The target is the mitochondrial coenzyme Q-binding protein Coq10 from Schizosaccharomyces pombe.

Target sequence: MAFRCTLRRLECYRASRLMPYKPSFLFSLISNVNEYERFVPFCQKSKVTEYDPKTGYPTKADLTVGFKGLCETFDSKVVCDPVALTVLADASHHRLFRRLKTHWSIEEASRGRVRVDLEVDFEFASKLHGMMSKFVGSSVASEIIQGFVQQAKIKHKLESENEK

Starting minibinder sequence: PSENMTPEEKIEYRVHKFALLLIFEIAIRQLARGKMTKEEALSFGKKFYDILRSMTDHEEILEMLDTVYEEQVARIYEVAAAQ

A model of the two together, with the target as the first chain:
């Protein structure tokens, strides 16, 4: 399986899904970082800490990733582009990662199908933990996009019921 | 060992423990879902064990793993230690 991390050929993990929803609906879910805790694995809390006053989209967010009594909070810069239908998150300063970025993109496909792509680009700061990067990266990207698929189903159903 | 640590050492220890437990949980999920062959589980166990025993504070991490993952921990250690 070829990776699509074209710029650096580093450990970049990708997942894609074809979905039967409007691009604007899917973008509204991906840009709503406050609700990431509902579908991102291990995410116990997600909170937008800063919005662009002109657009209303997030520009900074804190995600608390936790498991079995341990947690770490990652503060991220966020760039939402409603024209390109992309959301980029770049986790700044954390001792665990030298680099941690996520990139969502949405592209219309044929006949009412929309392709959602997720790329996770990370590097552990520790060489020891880096030995495990393959197991981490491929599993996490797959679980995130699968969780997103379920979140979209839930939100779409709720929206349909409210629009009687 | 946590009583004698500087604040920065405590943060580093916490981050190391978090990373190892998260990596292990991911592996356990892969194993439970049948997405891990026996060869892949062996390779994971060897790498994880090597990381763990290279850490001076590995005993607390071992205790956390034993508490949380009972049989799965024993199975992985048996595979890793067989070498």
């Amino acid at each position: 399986m070829a990776f699509r991390c074209t710029l650096r050929r580093l450990e970049c993990y990708r997942a894609s899904r074809l979905m039967p929803y409007k691009p604007s609906f899917l973008f509204s879910l991906i840009s709503n970082v406050n609700e990431y805790e509902r579908f991102v694995p291990f995410c116990q809390k997600s909170k937008v800490t800063e919005y662009d006053p002109k657009t209303g989209y997030p520009t900074k967010a804190d995600l608390t990733v936790g498991f079995k009594g341990l947690c770490e909070t990652f503060d991220s810069k966020v760039v939402c582009d409603p024209v390109a239908l992309t959301v980029l998150a770049d986790a700044s300063h954390h001792r665990l990662f030298r680099r941690l970025k996520t990139h969502w993109s949405i592209e219309e496909a044929s006949r009412g199908r929309v392709r959602v792509d997720l790329e996770v680009d990370f590097e552990f700061a520790s060489k020891l933990h880096g030995m495990m990067s393959k197991f981490v990266g491929s599993s996490v990207a797959s679980e995130i996009i699968q969780g997103f698929v379920q979140q979209a189903k839930i939100k779409h159903k709720l929206e349909s019921e409210n629009e009687k | 060992p946590s009583e004698n640590m500087t604040p920065e050492e405590k943060i580093e220890y916490r981050v190391h423990k978090f990373a190892l437990l998260l990596i292990f949980e991911i592996a356990i999920r892969q194993l439970a879902r049948g997405k891990m062959t026996k060869e892949e589980a062996l390779s994971f166990g060897k790498k994880f064990y090597d990381i763990l025993r290279s850490m001076t504070d590995h005993e607390e991490i071992l205790e956390m793993l034993d508490t949380v993952y009972e049989e799965q921990v024993a199975r992985i250690y048996e595979v890793a230690a067989a070498q």

All structures and effects on binding described here were computed predictions, not measurements.

## Mutant 1: A19M and R33D

A19M with R33D was predicted to bind more weakly than the starting design, which remained the reference. The small A19 had rested against target H129, whereas methionine reached to target L96, F97 and F124. R33 had formed a salt bridge with target E143, which a negatively charged aspartate cannot do. Either crowding or the lost charge pair could have been responsible.

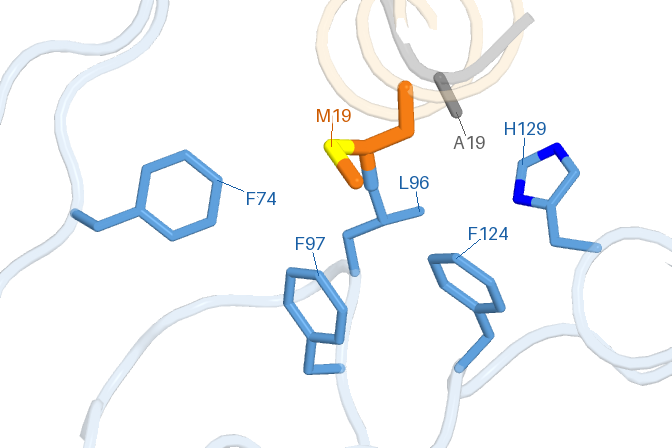
A19M (old side chain gray, new orange) is shown with target L96, F97, F124 and H129 (blue). Dashes in these pictures mark polar contacts in a single prediction; the text counts only contacts that most of the models share.

## Mutant 2: R14T and I23A

R14T and I23A were predicted to strengthen binding, and this mutant became the reference. On the binder's first helix, position 14 traded a salt bridge with target E72 for packing against target L70 and L96, while position 23 let go of target M132 and V136. The binder shifted, bringing its V15 to target F124 and its F18 to target F97. Smaller side chains may have let the helix settle against these aromatic rings.

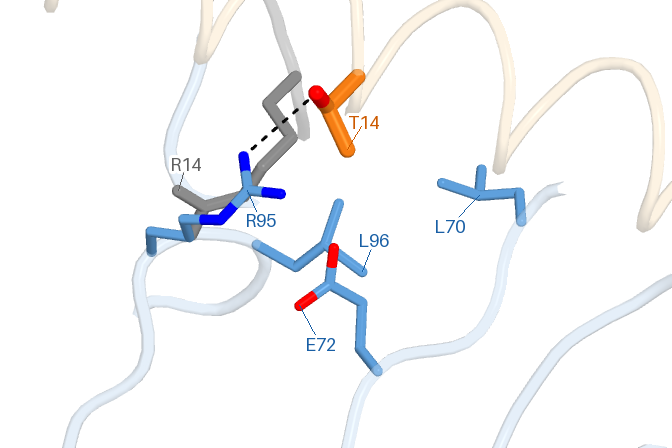
R14T is shown with target L70, E72, R95 and L96, the old binder overlaid on the new pose.

## Mutant 3: T14D and Q30K

With T14D and Q30K, predicted affinity increased, and both mutations were carried forward. D14 formed a salt bridge with target R95, although it also lay near the like-charged target E72. Position 30 switched its hydrogen bond from target E143 to target S139. Either new polar contact might have helped.

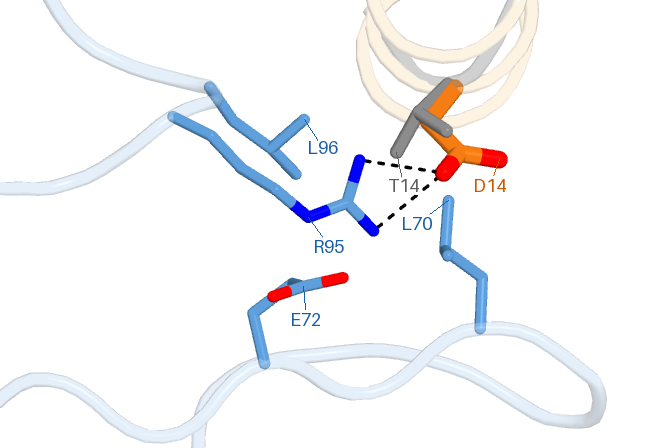
T14D is shown with target L70, E72, R95 and L96.

## Mutant 4: E12D and E25N

E12D and E25N left predicted affinity about unchanged and were not kept. Binder position 12 stayed at the fringe of the interface. N25 lay against target F42 and F67 just as the glutamate had, suggesting that this contact did not need a charge.

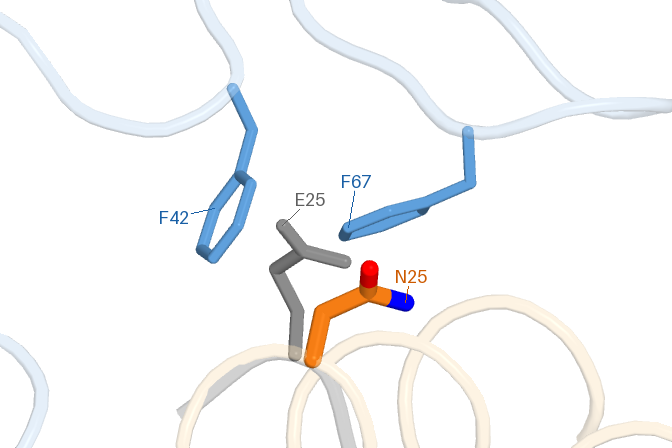
E25N is shown with target F42 and F67.

## Mutant 5: I26Q and M55W

I26Q with M55W was predicted to destabilize the complex severely. I26 had packed against target F42, V136 and S139. Glutamine lost V136 but hydrogen-bonded to S139 and the backbone of target V140. On the binder's second helix, W55 kept methionine's contacts with target L128 and M132 and added H129. Burying a polar amide may have cost more than its hydrogen bonds repaid, or tryptophan may have been too bulky.

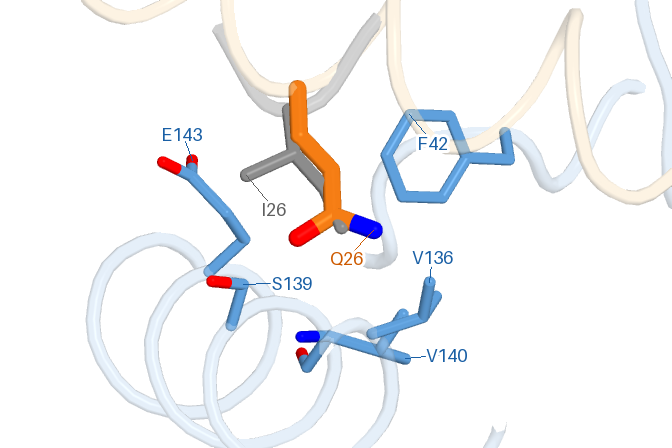
I26Q is shown with target F42, V136, S139 and V140.

## Mutant 6: A23I and M55V

Predicted affinity decreased slightly with A23I and M55V. The restored I23 met target M132, F135 and V136, but the short V55 gave up methionine's packing against target L128 and M132. Binder K30 also lost its hydrogen bond to target S139. The added packing apparently did not offset these losses.

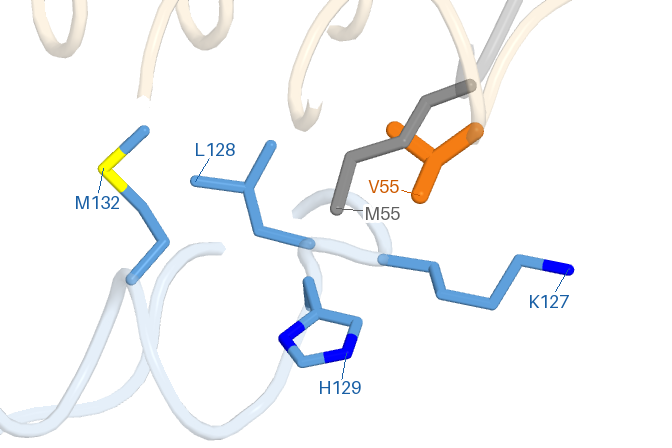
M55V is shown with target K127, L128, H129 and M132.

## Mutant 7: R29S and I51E

R29S and I51E were predicted to diminish binding. R29 had touched target P41 and formed a salt bridge with target E143; serine offered only a hydrogen bond to E143. E51 stayed against target M132 but lost isoleucine's contact with target F135. Removing a charge pair and placing a carboxylate on a hydrophobic surface were both plausible costs.

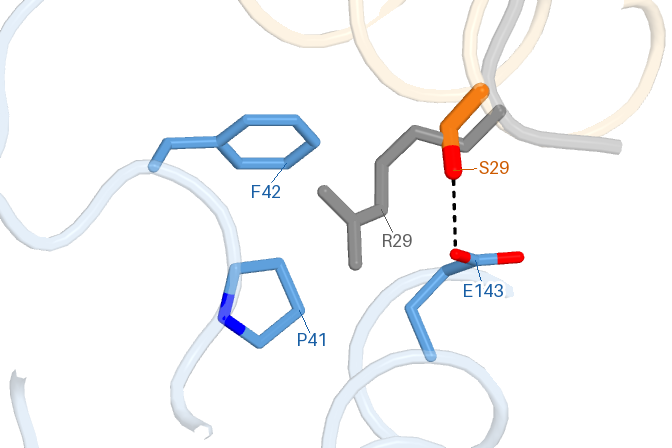
R29S is shown with target P41, F42 and E143.

## Mutant 8: D14W and F48M

The D14W and F48M mutant was predicted to bind about as tightly as the reference, which stayed in place. Tryptophan replaced the salt bridge to target R95 with packing against that residue and target L70, perhaps an even trade. M48 preserved phenylalanine's hydrophobic contacts with target M132, F135 and V136.

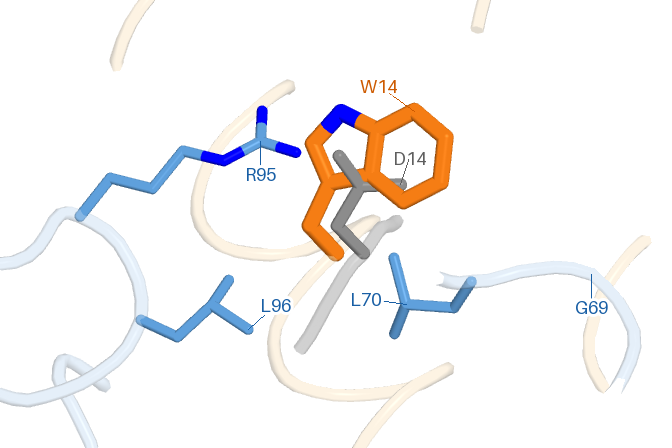
D14W is shown with target G69, L70, R95 and L96.

## Mutant 9: D14S and A82K

Together, D14S and A82K were predicted to weaken binding. Serine reduced the salt bridge with target R95 to a hydrogen bond, without the packing that tryptophan had supplied. Position 82, on the binder's third helix, had no lasting target contact before or after. D14S was therefore the likelier cause, though it was not tested alone.

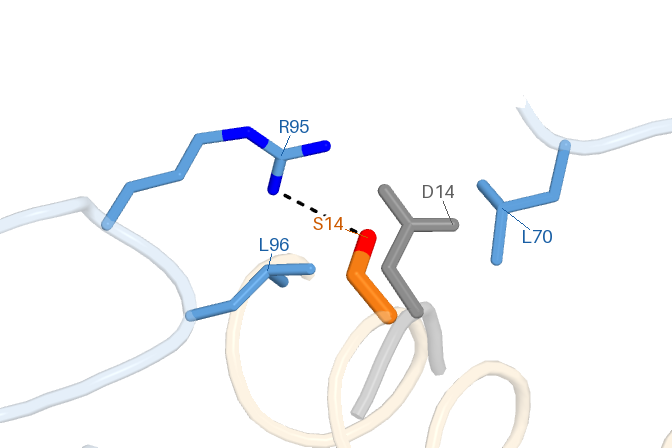
D14S is shown with target L70, R95 and L96.

## Mutant 10: K30L and M55V

Predicted affinity fell with K30L and M55V. Leucine could not replace lysine's hydrogen bond to target S139, and V55 held target L128 but lost M132. The salt bridge between binder R29 and target E143 also disappeared. Both mutants containing M55V had now fared worse, hinting that methionine's reach mattered.

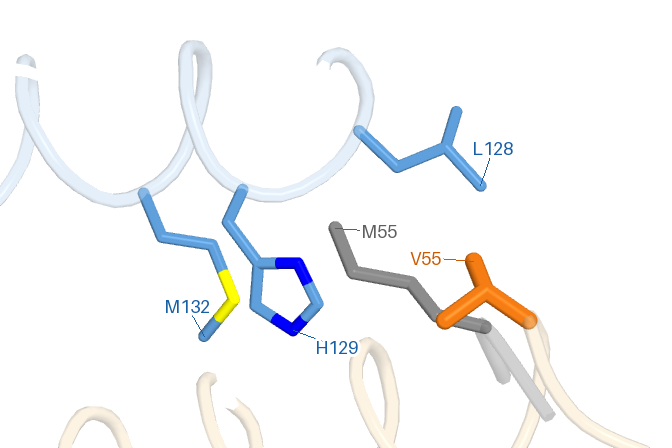
M55V is shown with target L128, H129 and M132.

## Mutant 11: E12D and D14T

E12D with D14T was predicted to bind more weakly. D12 only grazed target S126 and H129, while T14 exchanged the salt bridge to target R95 for packing against target L70 and L96. Since E12D had been tolerated alongside E25N, losing the bridge may have been the cost in this setting.

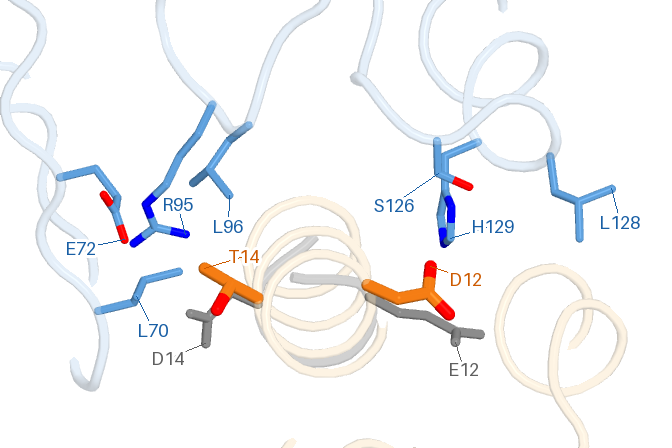
D14T and E12D are shown with target L70, R95, L96, S126 and H129.

## Mutant 12: A23Y and L52Y

A23Y and L52Y were predicted to destabilize the complex. Y23 pressed against target M132 and V136, where alanine had scarcely reached, and Y52 added target L128 to leucine's contact with M132. Meanwhile, binder R29 lost its salt bridge to target E143, and binder I51 parted from target F135. The large rings may have wedged the helices out of position.

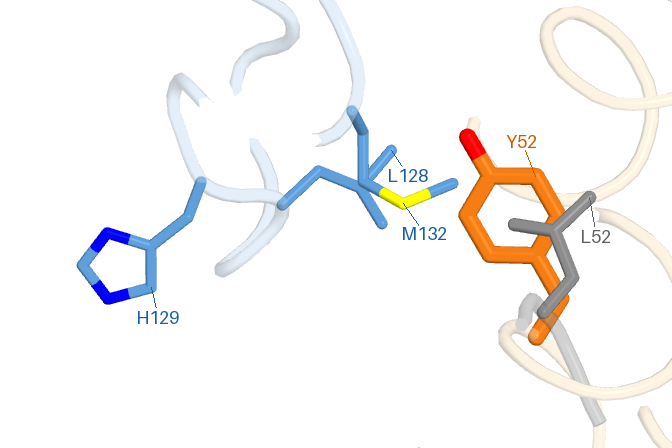
L52Y is shown with target L128, H129 and M132.

## Mutant 13: V15T and F18L

V15T and F18L made little difference to predicted binding and were set aside. T15 kept target F124 but swapped L96 and H129 for S126 and L128. L18 retained target F67, L70 and F97, while losing V65, L96 and F124. A smaller hydrophobic side chain seemed sufficient here, at least alongside T15.

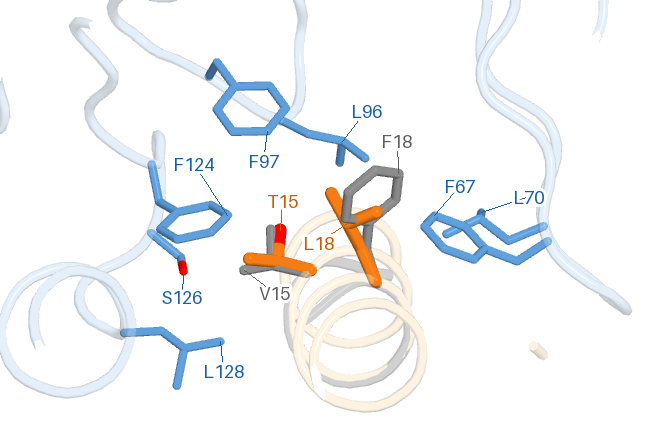
F18L and V15T are shown with target F67, L70, L96, F97, F124, S126 and L128.

## Mutant 14: V15Q and F48I

Predicted affinity held roughly steady with V15Q and F48I, so the reference stood. Q15 lost valine's contact with target F124 but hydrogen-bonded to the backbone of target L96. I48 kept target M132 and F135 while releasing V136. Binder R29 lost its salt bridge here too, so that loss did not always signal weaker predicted binding.

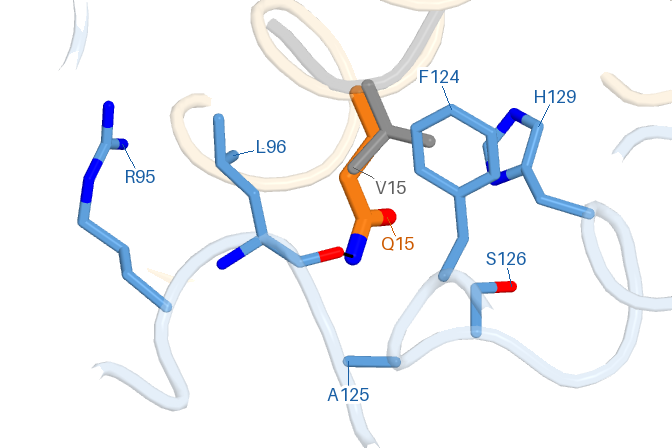
V15Q is shown with target R95, L96, F124 and H129.

## Mutant 15: E12Q and I51Y

E12Q and I51Y were predicted to diminish binding slightly. Q12 remained peripheral, and Y51 added target M131 to isoleucine's contacts with M132 and F135. Binder F18 lost target F124, however, and binder K30 lost its hydrogen bond to target S139. Accommodating the tyrosine may have disturbed the first helix.

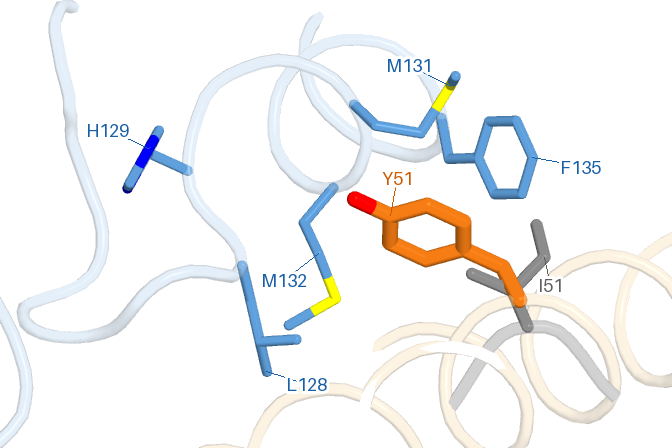
I51Y is shown with target M131, M132 and F135.

## Mutant 16: D14T and F48G

D14T with F48G was predicted to boost binding and became the reference. T14 gave up the salt bridge but packed against target L70, R95 and L96. Glycine removed most of position 48's contact with target M132, F135 and V136, while binder A19 gained target M132 and binder F44 gained target F135. D14T had fared worse when paired with E12D, so removing the ring plausibly helped by letting its neighbors approach, although F48G was never tested alone.

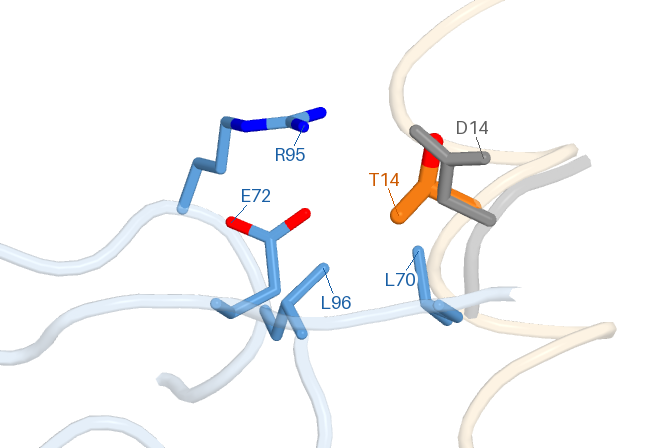
D14T is shown with target L70, E72, R95 and L96.

## Mutant 17: L21K and K35E

L21K and K35E had no clear effect on predicted affinity and were not adopted. K21 preserved leucine's packing against target F67 and added a hydrogen bond to the backbone of target K68. In a binder loop, previously uninvolved position 35 now placed a negative charge near target E143. The new bond and the repulsion may have canceled.

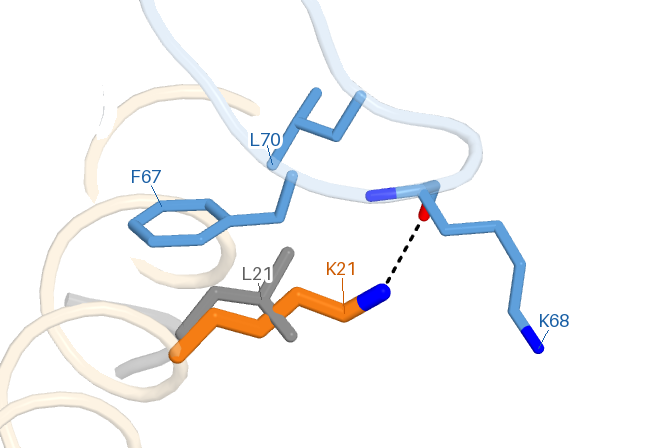
L21K is shown with target F67, K68 and L70.

## The final design and what the predictions favor

Mutant 16 was the best design overall. It carried R14T, I23A, Q30K and F48G relative to the start and was predicted to bind far more tightly, with a confidently modeled interface.

Final sequence: PSENMTPEEKIEYTVHKFALLLAFEIAIRKLARGKMTKEEALSFGKKGYDILRSMTDHEEILEMLDTVYEEQVARIYEVAAAQ

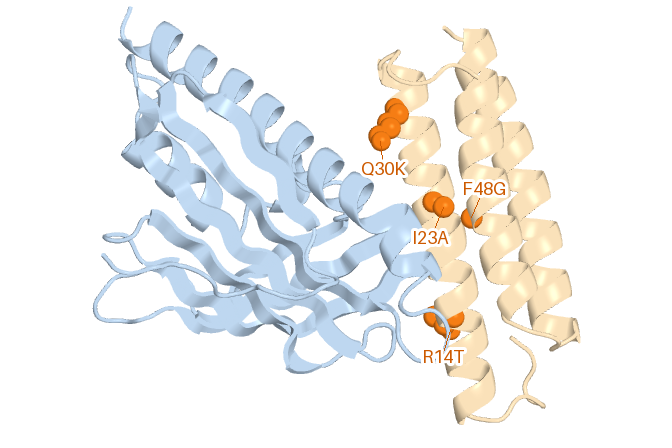
The final complex is shown with the target pale blue, the binder pale orange and the side chains that differ from the start as orange spheres.

The predictions favored a largely hydrophobic face on the binder's first helix. Binder V15, F18 and A19 covered the patch around target L96, F97 and F124, binder L21, L22 and E25 lay against target F67 or F42, and binder I26 met target V136 and S139. Farther along, long basic side chains were favored, with binder R29 and R33 pairing with target E143 and binder K30 hydrogen-bonding to target S139. Binder position 14 accepted either packing or a salt bridge near target R95, depending on the accompanying mutation.

On the second helix, binder F44, I51, L52 and M55 supplied hydrophobic contacts to target L128, M131, M132 and F135, and the best design left room with small residues at binder positions 23 and 48. Because mutations came in pairs, individual preferences remain inferences. With that limit, the predictions argue against extra bulk at binder positions 19, 23 and 52, polar or charged replacements at 26 and 51, valine or tryptophan at 55, and removing the positive charges at 29, 30 and 33.